Variants of a minibinder against a DUF3090 domain-containing protein

The target was a DUF3090 domain-containing protein from Chloroflexota.

Target sequence: MIDFGLVDAVDAEAIGQPGQRTFRLRARSGDSYAALWIEKEQLAQLGRLFSQLLAERSKLRGQPTTPVETVGNFPQRAQVDMQVARLGMDYDGDAEQLILLADDQSAMERGDTPAFRMAMSRDQAVATIRLIEEIVTAGRPVCPMCKQPLNFEGEQHFCPHTNGHSKELEVPPVEDDEPEDE

Starting binder sequence: MDEELKREVREYFEEANKGAKLNGNGIFYLVSARDVLRELYRKGKVPYSRKIADRISEILIKEFIEGLKRAQ

Modelled complex:
Amino acid sequence: MIDFGLVDAVDAEAIGQPGQRTFRLRARSGDSYAALWIEKEQLAQLGRLFSQLLAERSKLRGQPTTPVETVGNFPQRAQVDMQVARLGMDYDGDAEQLILLADDQSAMERGDTPAFRMAMSRDQAVATIRLIEEIVTAGRPVCPMCKQPLNFEGEQHFCPHTNGHSKELEVPPVEDDEPEDE
Amino acid sequence: MDEELKREVREYFEEANKGAKLNGNGIFYLVSARDVLRELYRKGKVPYSRKIADRISEILIKEFIEGLKRAQ
């Protein structure tokens, strides 16, 4: 197991173009770096769980947060670079820390779990939740004509630019295997 | 449907967390709402929709937090 403890910095990011983005959590502890590659839906669920867990368990709820360090320049080779197969989480109420655990498929098959552990402060978790929310909402397709966000690819909508021009809406592929709205 | 959905999701969550070992009372793993949706869709129990996935996610989050409360 690799354990970063309370990290110096943590964040989330999306890489690539809309419809073809990949997602990771990043962390820095001293000179050590971690990248945890996860799917968009898992990242979104993690953000909602972080938010709910802090609201119910943090003794600091309702207090303002302070700015946190950034991960900064990410090295070409990180000490941890994992395609996540399973996430685990815990909350340390005495330390006011959120604990994240990650396993890749290899670690799960060997029974050598957890493969990776880190902790983050309340302030770090709040900053990460906000980044996740921004990342998730930024992936909505847009009409190439009016730039209006759409609920799903190919959604019919009122577009002020449909006057006399026939340009088929080019909708990028769905970024993840997302279900359609009913 | 909602009470039936809650039961199905809870069963999935508990099976995924069976034998968990990361704390004194067990580990709680995040269960993917998409995985649950795919399984229930495959069984013909729900449509493959974002509305159902969001509801599954809400149920999973509640199960996770209740599990952590009981472990403490």

Every structure and every verdict on binding here came from prediction, not measurement.

Round 1 made two replacements in the binder, L30A and I65L. The loop residue L30 lay against target L46, L49, L87 and M89 and shared a backbone hydrogen bond with L87, while I65, in helix 3, touched target L49, Q52, L53 and E56. The pair was predicted to weaken binding. A30 only grazed L87, L65 kept just Q52, and the binder shifted, losing hydrogen bonds to target E41. Lost hydrophobic packing was the likely cause, though neither replacement could be blamed alone.

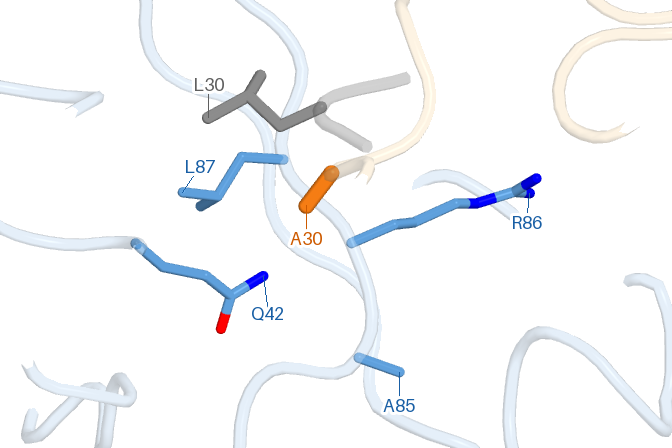
L30A near target Q42, R86 and L87, with the old binder laid onto the new pose, the old side chain gray, the new one orange and target residues blue. Dashes in these pictures mark polar contacts in a single prediction; only those that persist from model to model count as bonds in the text.

Round 2 combined Y29F and L68K. In the loop, Y29 rested on target R86 and hydrogen-bonded to it; in helix 3, L68 touched target L53. Predicted binding stayed about the same. F29 kept the packing without the hydrogen bond, and K68 formed a salt bridge with target D90, so the changes may have been minor or may have cancelled.

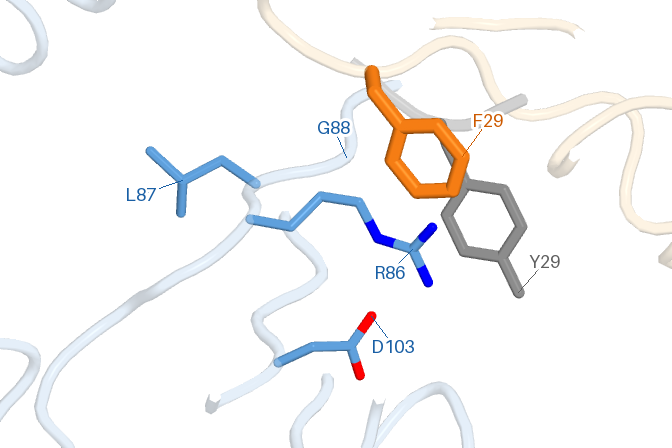
Y29F beside target R86, L87, G88 and D103.

Round 3 tried P47Q, at a loop proline that only brushed target E182. The complex was predicted to be about as stable as before. Q47 found no lasting partner, suggesting that this position contributed little.

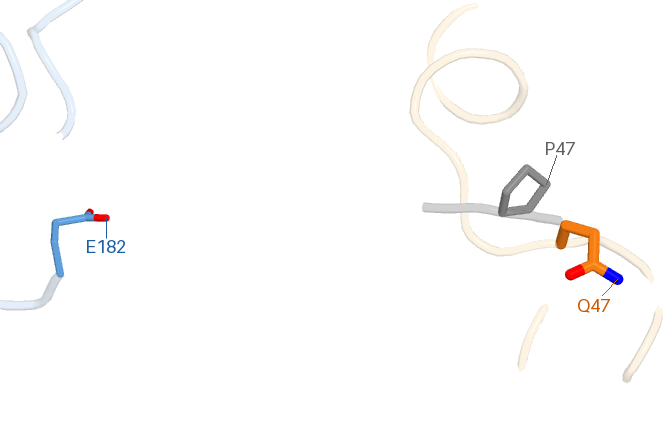
P47Q with target E182.

Round 4 paired S49Y with S57A. The loop residue S49 touched target E182, and S57, in helix 3, hydrogen-bonded to target R48. Together they were predicted to destabilize the complex severely. The binder could not be placed reliably, leaving no contacts to interpret. The tyrosine's bulk or the loss of the S57 hydroxyl could have been responsible.

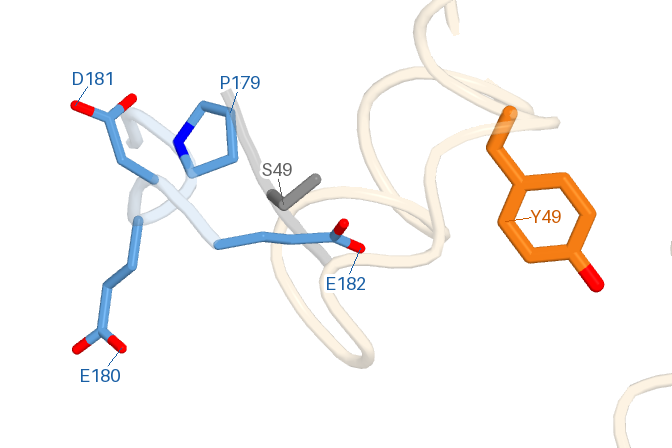
S49Y laid onto the earlier design's pose, near target P179 through E182.

In round 5 came R34H and S49K. R34, in helix 2, leaned on target E41, and S49 on target E182. Little changed in predicted binding. H34 still met E41, and K49 made a salt bridge with target E180, perhaps worth little because such an acidic tail tends to be mobile and solvated.

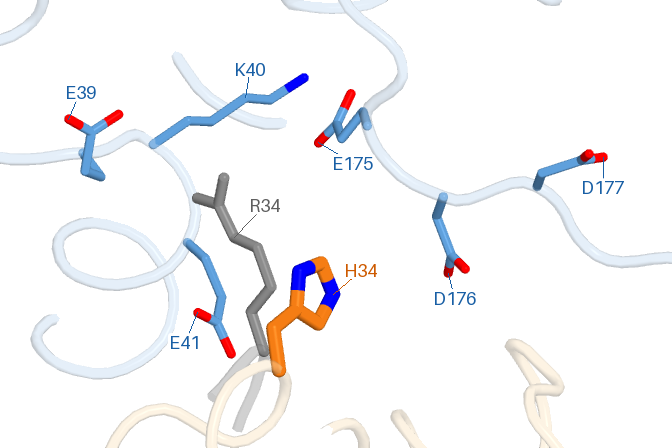
R34H near target E39, E41 and D177.

Round 6 applied L30I to the leucine lying among target L46, L49, L87 and M89. It was predicted to leave binding essentially unchanged. I30 gave up L46 but retained the other contacts, including the backbone bond, so an equally large hydrophobic side chain apparently sufficed.

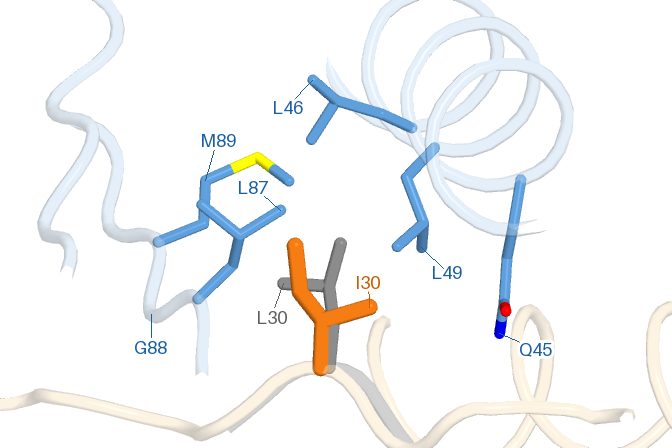
L30I among target L46, L49, L87 and M89.

Round 7 introduced K62R in helix 3, where the lysine had no persistent contact with the target. This was predicted to strengthen binding, and the variant displaced the start as the best design so far. R62 formed a salt bridge with target E56, plausibly because arginine's longer, broader tip reached the carboxylate more easily.

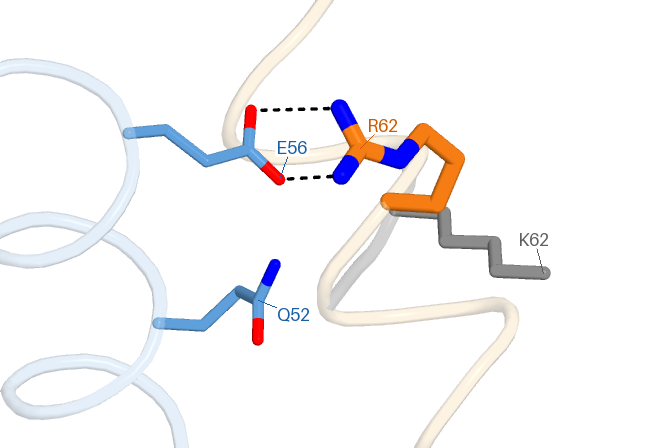
K62R with target Q52 and E56.

Round 8 added L30A and K69T to that design. There, L30 touched target L46, L49, L87 and G88, while K69, in helix 3, skimmed target E56. The prediction was a much weaker interaction. A30 preserved only its backbone bond to L87, and T69 hardly reached target R57. Both variants containing L30A had now fared poorly, which pointed to the missing leucine without isolating it.

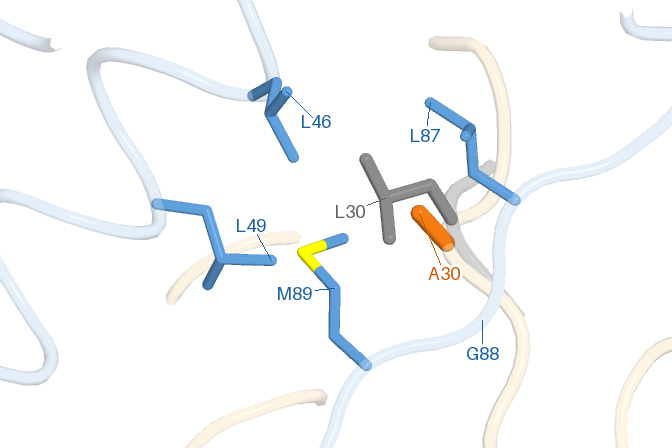
L30A among target L46, L49, L87 and G88.

Round 9 brought together S32N and R34M. The loop residue S32 hydrogen-bonded to target E41, while R34 touched target E41, D177 and E178. These replacements were predicted to stabilize the complex, and both were carried forward. N32 hydrogen-bonded to target E39 and lay against Q42, and M34 stayed on E41. Binder R50 gained a salt bridge with E41 as bonds to target D177 disappeared. Trading the tail for the folded surface may have helped, but the credit belonged to the pair.

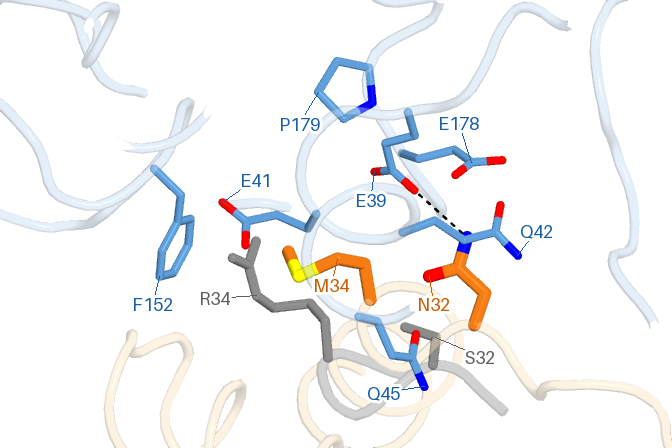
S32N and R34M near target E39, E41, Q42 and Q45.

Round 10 tested N25R, at a loop position in glancing contact with target D90. Predicted stability held level. R25 likewise only brushed D90, and the opposite charges produced no salt bridge.

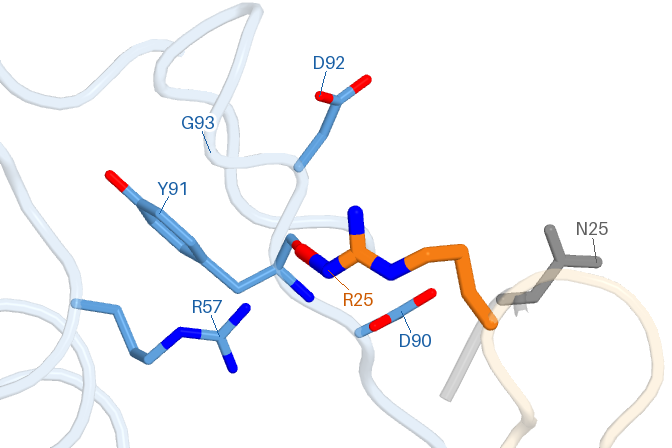
N25R near target R57, D90 and D92.

Round 11 made V31P in the loop, where the valine's backbone hydrogen-bonded to target Q45. This was predicted neither to strengthen nor to weaken binding appreciably. P31 kept that bond, consistent with a position that worked through its main chain.

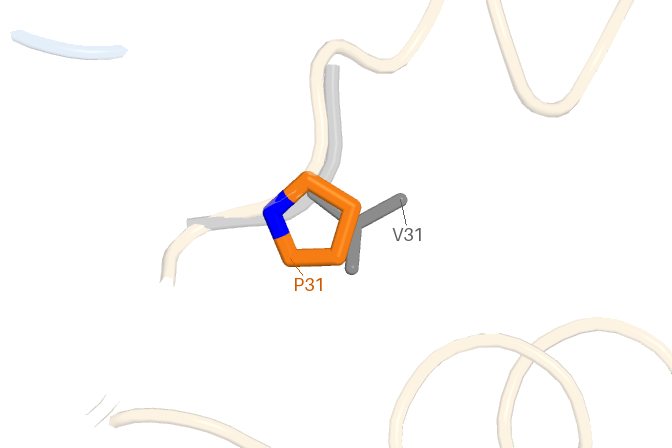
V31P, with no target residue close enough to be drawn.

Round 12 turned to F64V in helix 3, where the phenylalanine touched target L49 and M89. The replacement was predicted to strengthen binding and joined the best design so far. V64 touched only L49, so the contacts did not explain the gain.

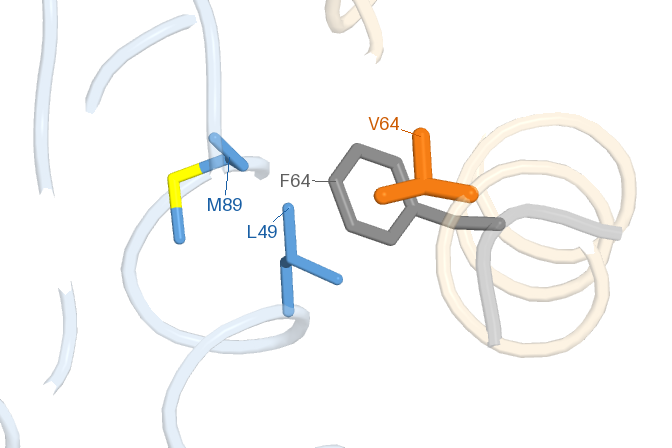
F64V beside target L49 and M89.

Round 13 tried I61L, at a helix 3 residue seated against target Q45, R48 and L49. It was predicted to destabilize the complex greatly. L61 exchanged Q45 for target Q52, the binder moved, and its L30 slid from target Q45 and L46 toward L87 and M89. Since leucine and isoleucine differ only in branching, side-chain shape here probably set how the binder sat.

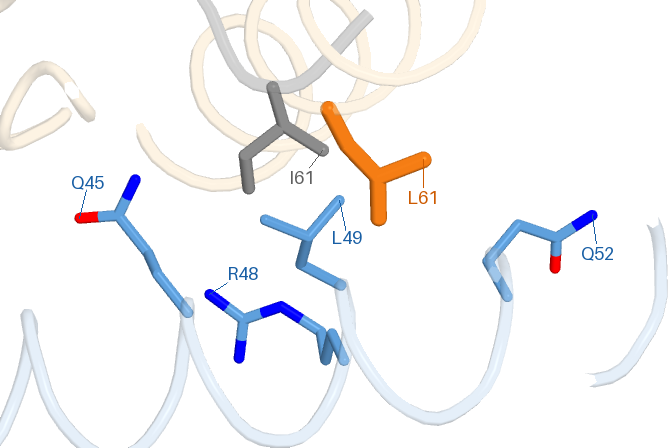
I61L against target Q45, R48, L49 and Q52.

Round 14 combined F28M and I65A. The loop residue F28 shared a backbone hydrogen bond with target M89, and I65 lay on target L49, Q52 and L53. Binding was predicted to remain much the same. M28 kept the backbone bond, while A65 made only faint contacts. Either the isoleucine was dispensable, or gains elsewhere, including a salt bridge from binder R38 to target E39, compensated.

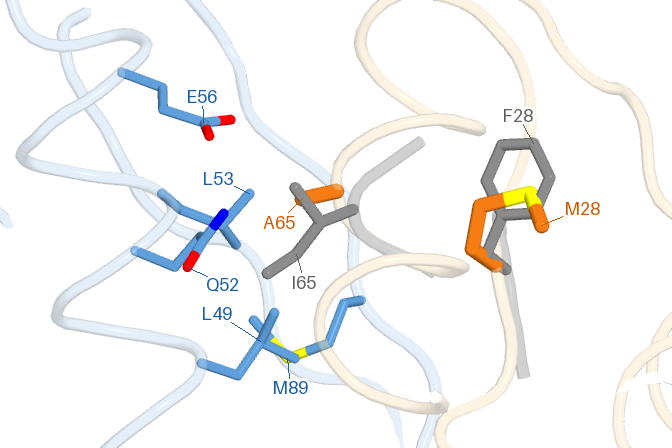
F28M and I65A with target L49, Q52, L53 and M89.

Round 15 made R62K, returning lysine to the position that paired with target E56. The reversal had no clear effect on predicted stability, and R62 stayed. K62 lost the salt bridge, so arginine's earlier advantage seemed to depend on the rest of the design.

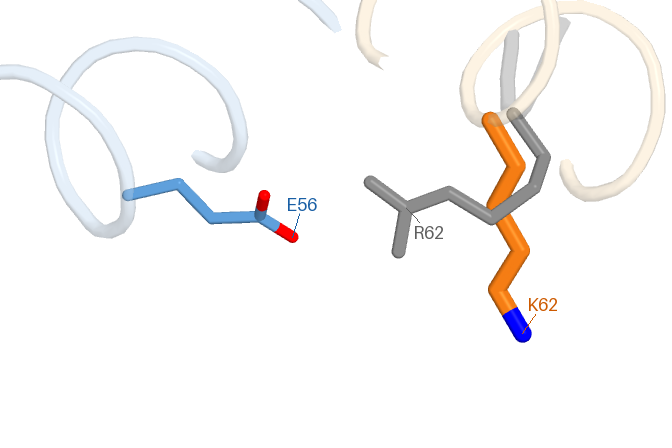
R62K with target E56.

Round 16 placed L30R at the leucine that now touched target Q45, L46 and L49. It was predicted to weaken binding sharply. R30 kept the backbone bond to target L87 and hydrogen-bonded to Q45 and the backbone of Q42, but it lost L46, and binder Y29 and V31 lost their hydrogen bonds to the target. The new bonds probably could not repay putting a charge in a largely hydrophobic site.

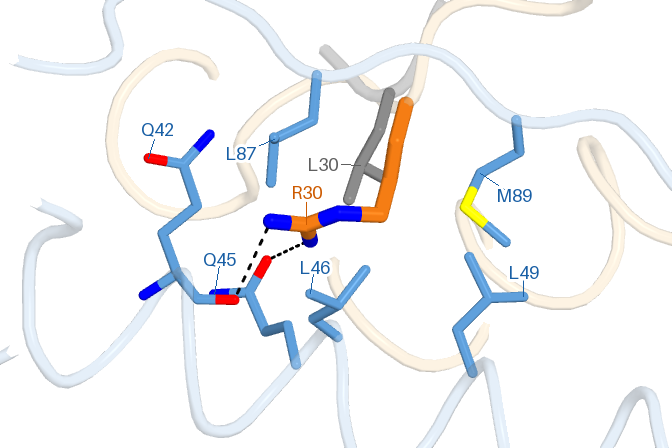
L30R among target Q42, Q45, L46, L49 and L87.

Round 17 joined N25R with M34L. N25 lightly touched target D90, and M34 rested on target E41. Predicted binding was about level with the best design so far. Both new residues repeated the old contacts, suggesting that leucine could stand in for methionine.

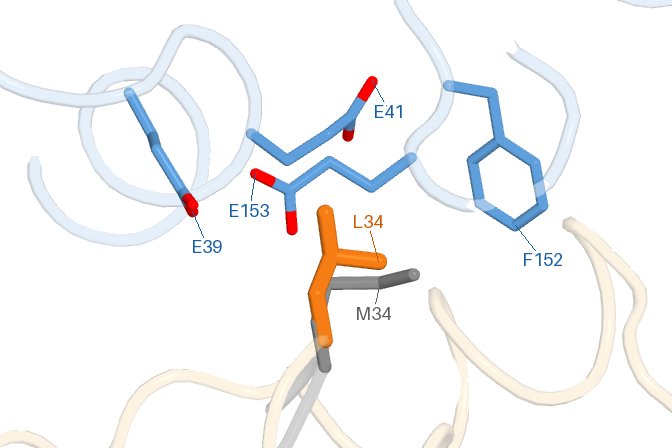
M34L near target E39, E41 and F152.

The best design overall was that of round 12, carrying S32N, R34M, K62R and F64V. It was predicted to bind far more strongly than the start, with a confidently modelled interface.

Final binder sequence: MDEELKREVREYFEEANKGAKLNGNGIFYLVNAMDVLRELYRKGKVPYSRKIADRISEILIREVIEGLKRAQ

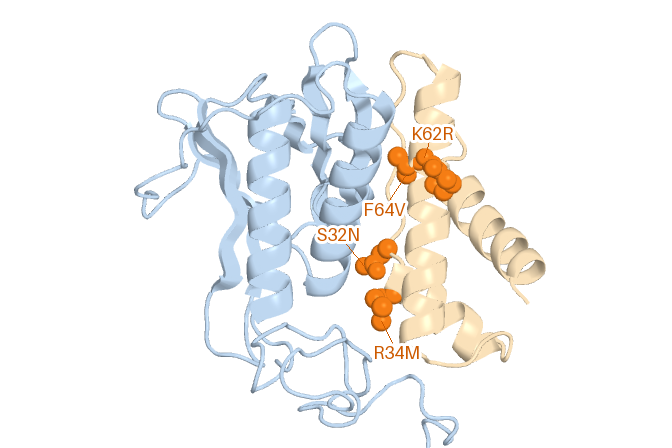
The final complex, with the target pale blue, the binder pale orange and side chains that differ from the start as orange spheres.

For this target, the predictions favored a binder loop whose backbone paired with target L87 and M89 through positions 30 and 28, and reached target Q45 through position 31. Binder position 30 called for leucine or isoleucine against the hydrophobic patch around target L49. In helix 3, the preference was for isoleucine at 61 and valine over phenylalanine at 64, both meeting that same leucine.

Around this core, the predictions favored binder N32 and M34 together near target Q42 and E41, and R62 opposite target E56, though its benefit varied with context. Binder positions 25, 31 and 47 tolerated the replacements tried. The changes to avoid were arginine at 30, leucine at 61, the combination of S49Y and S57A, and probably alanine at 30.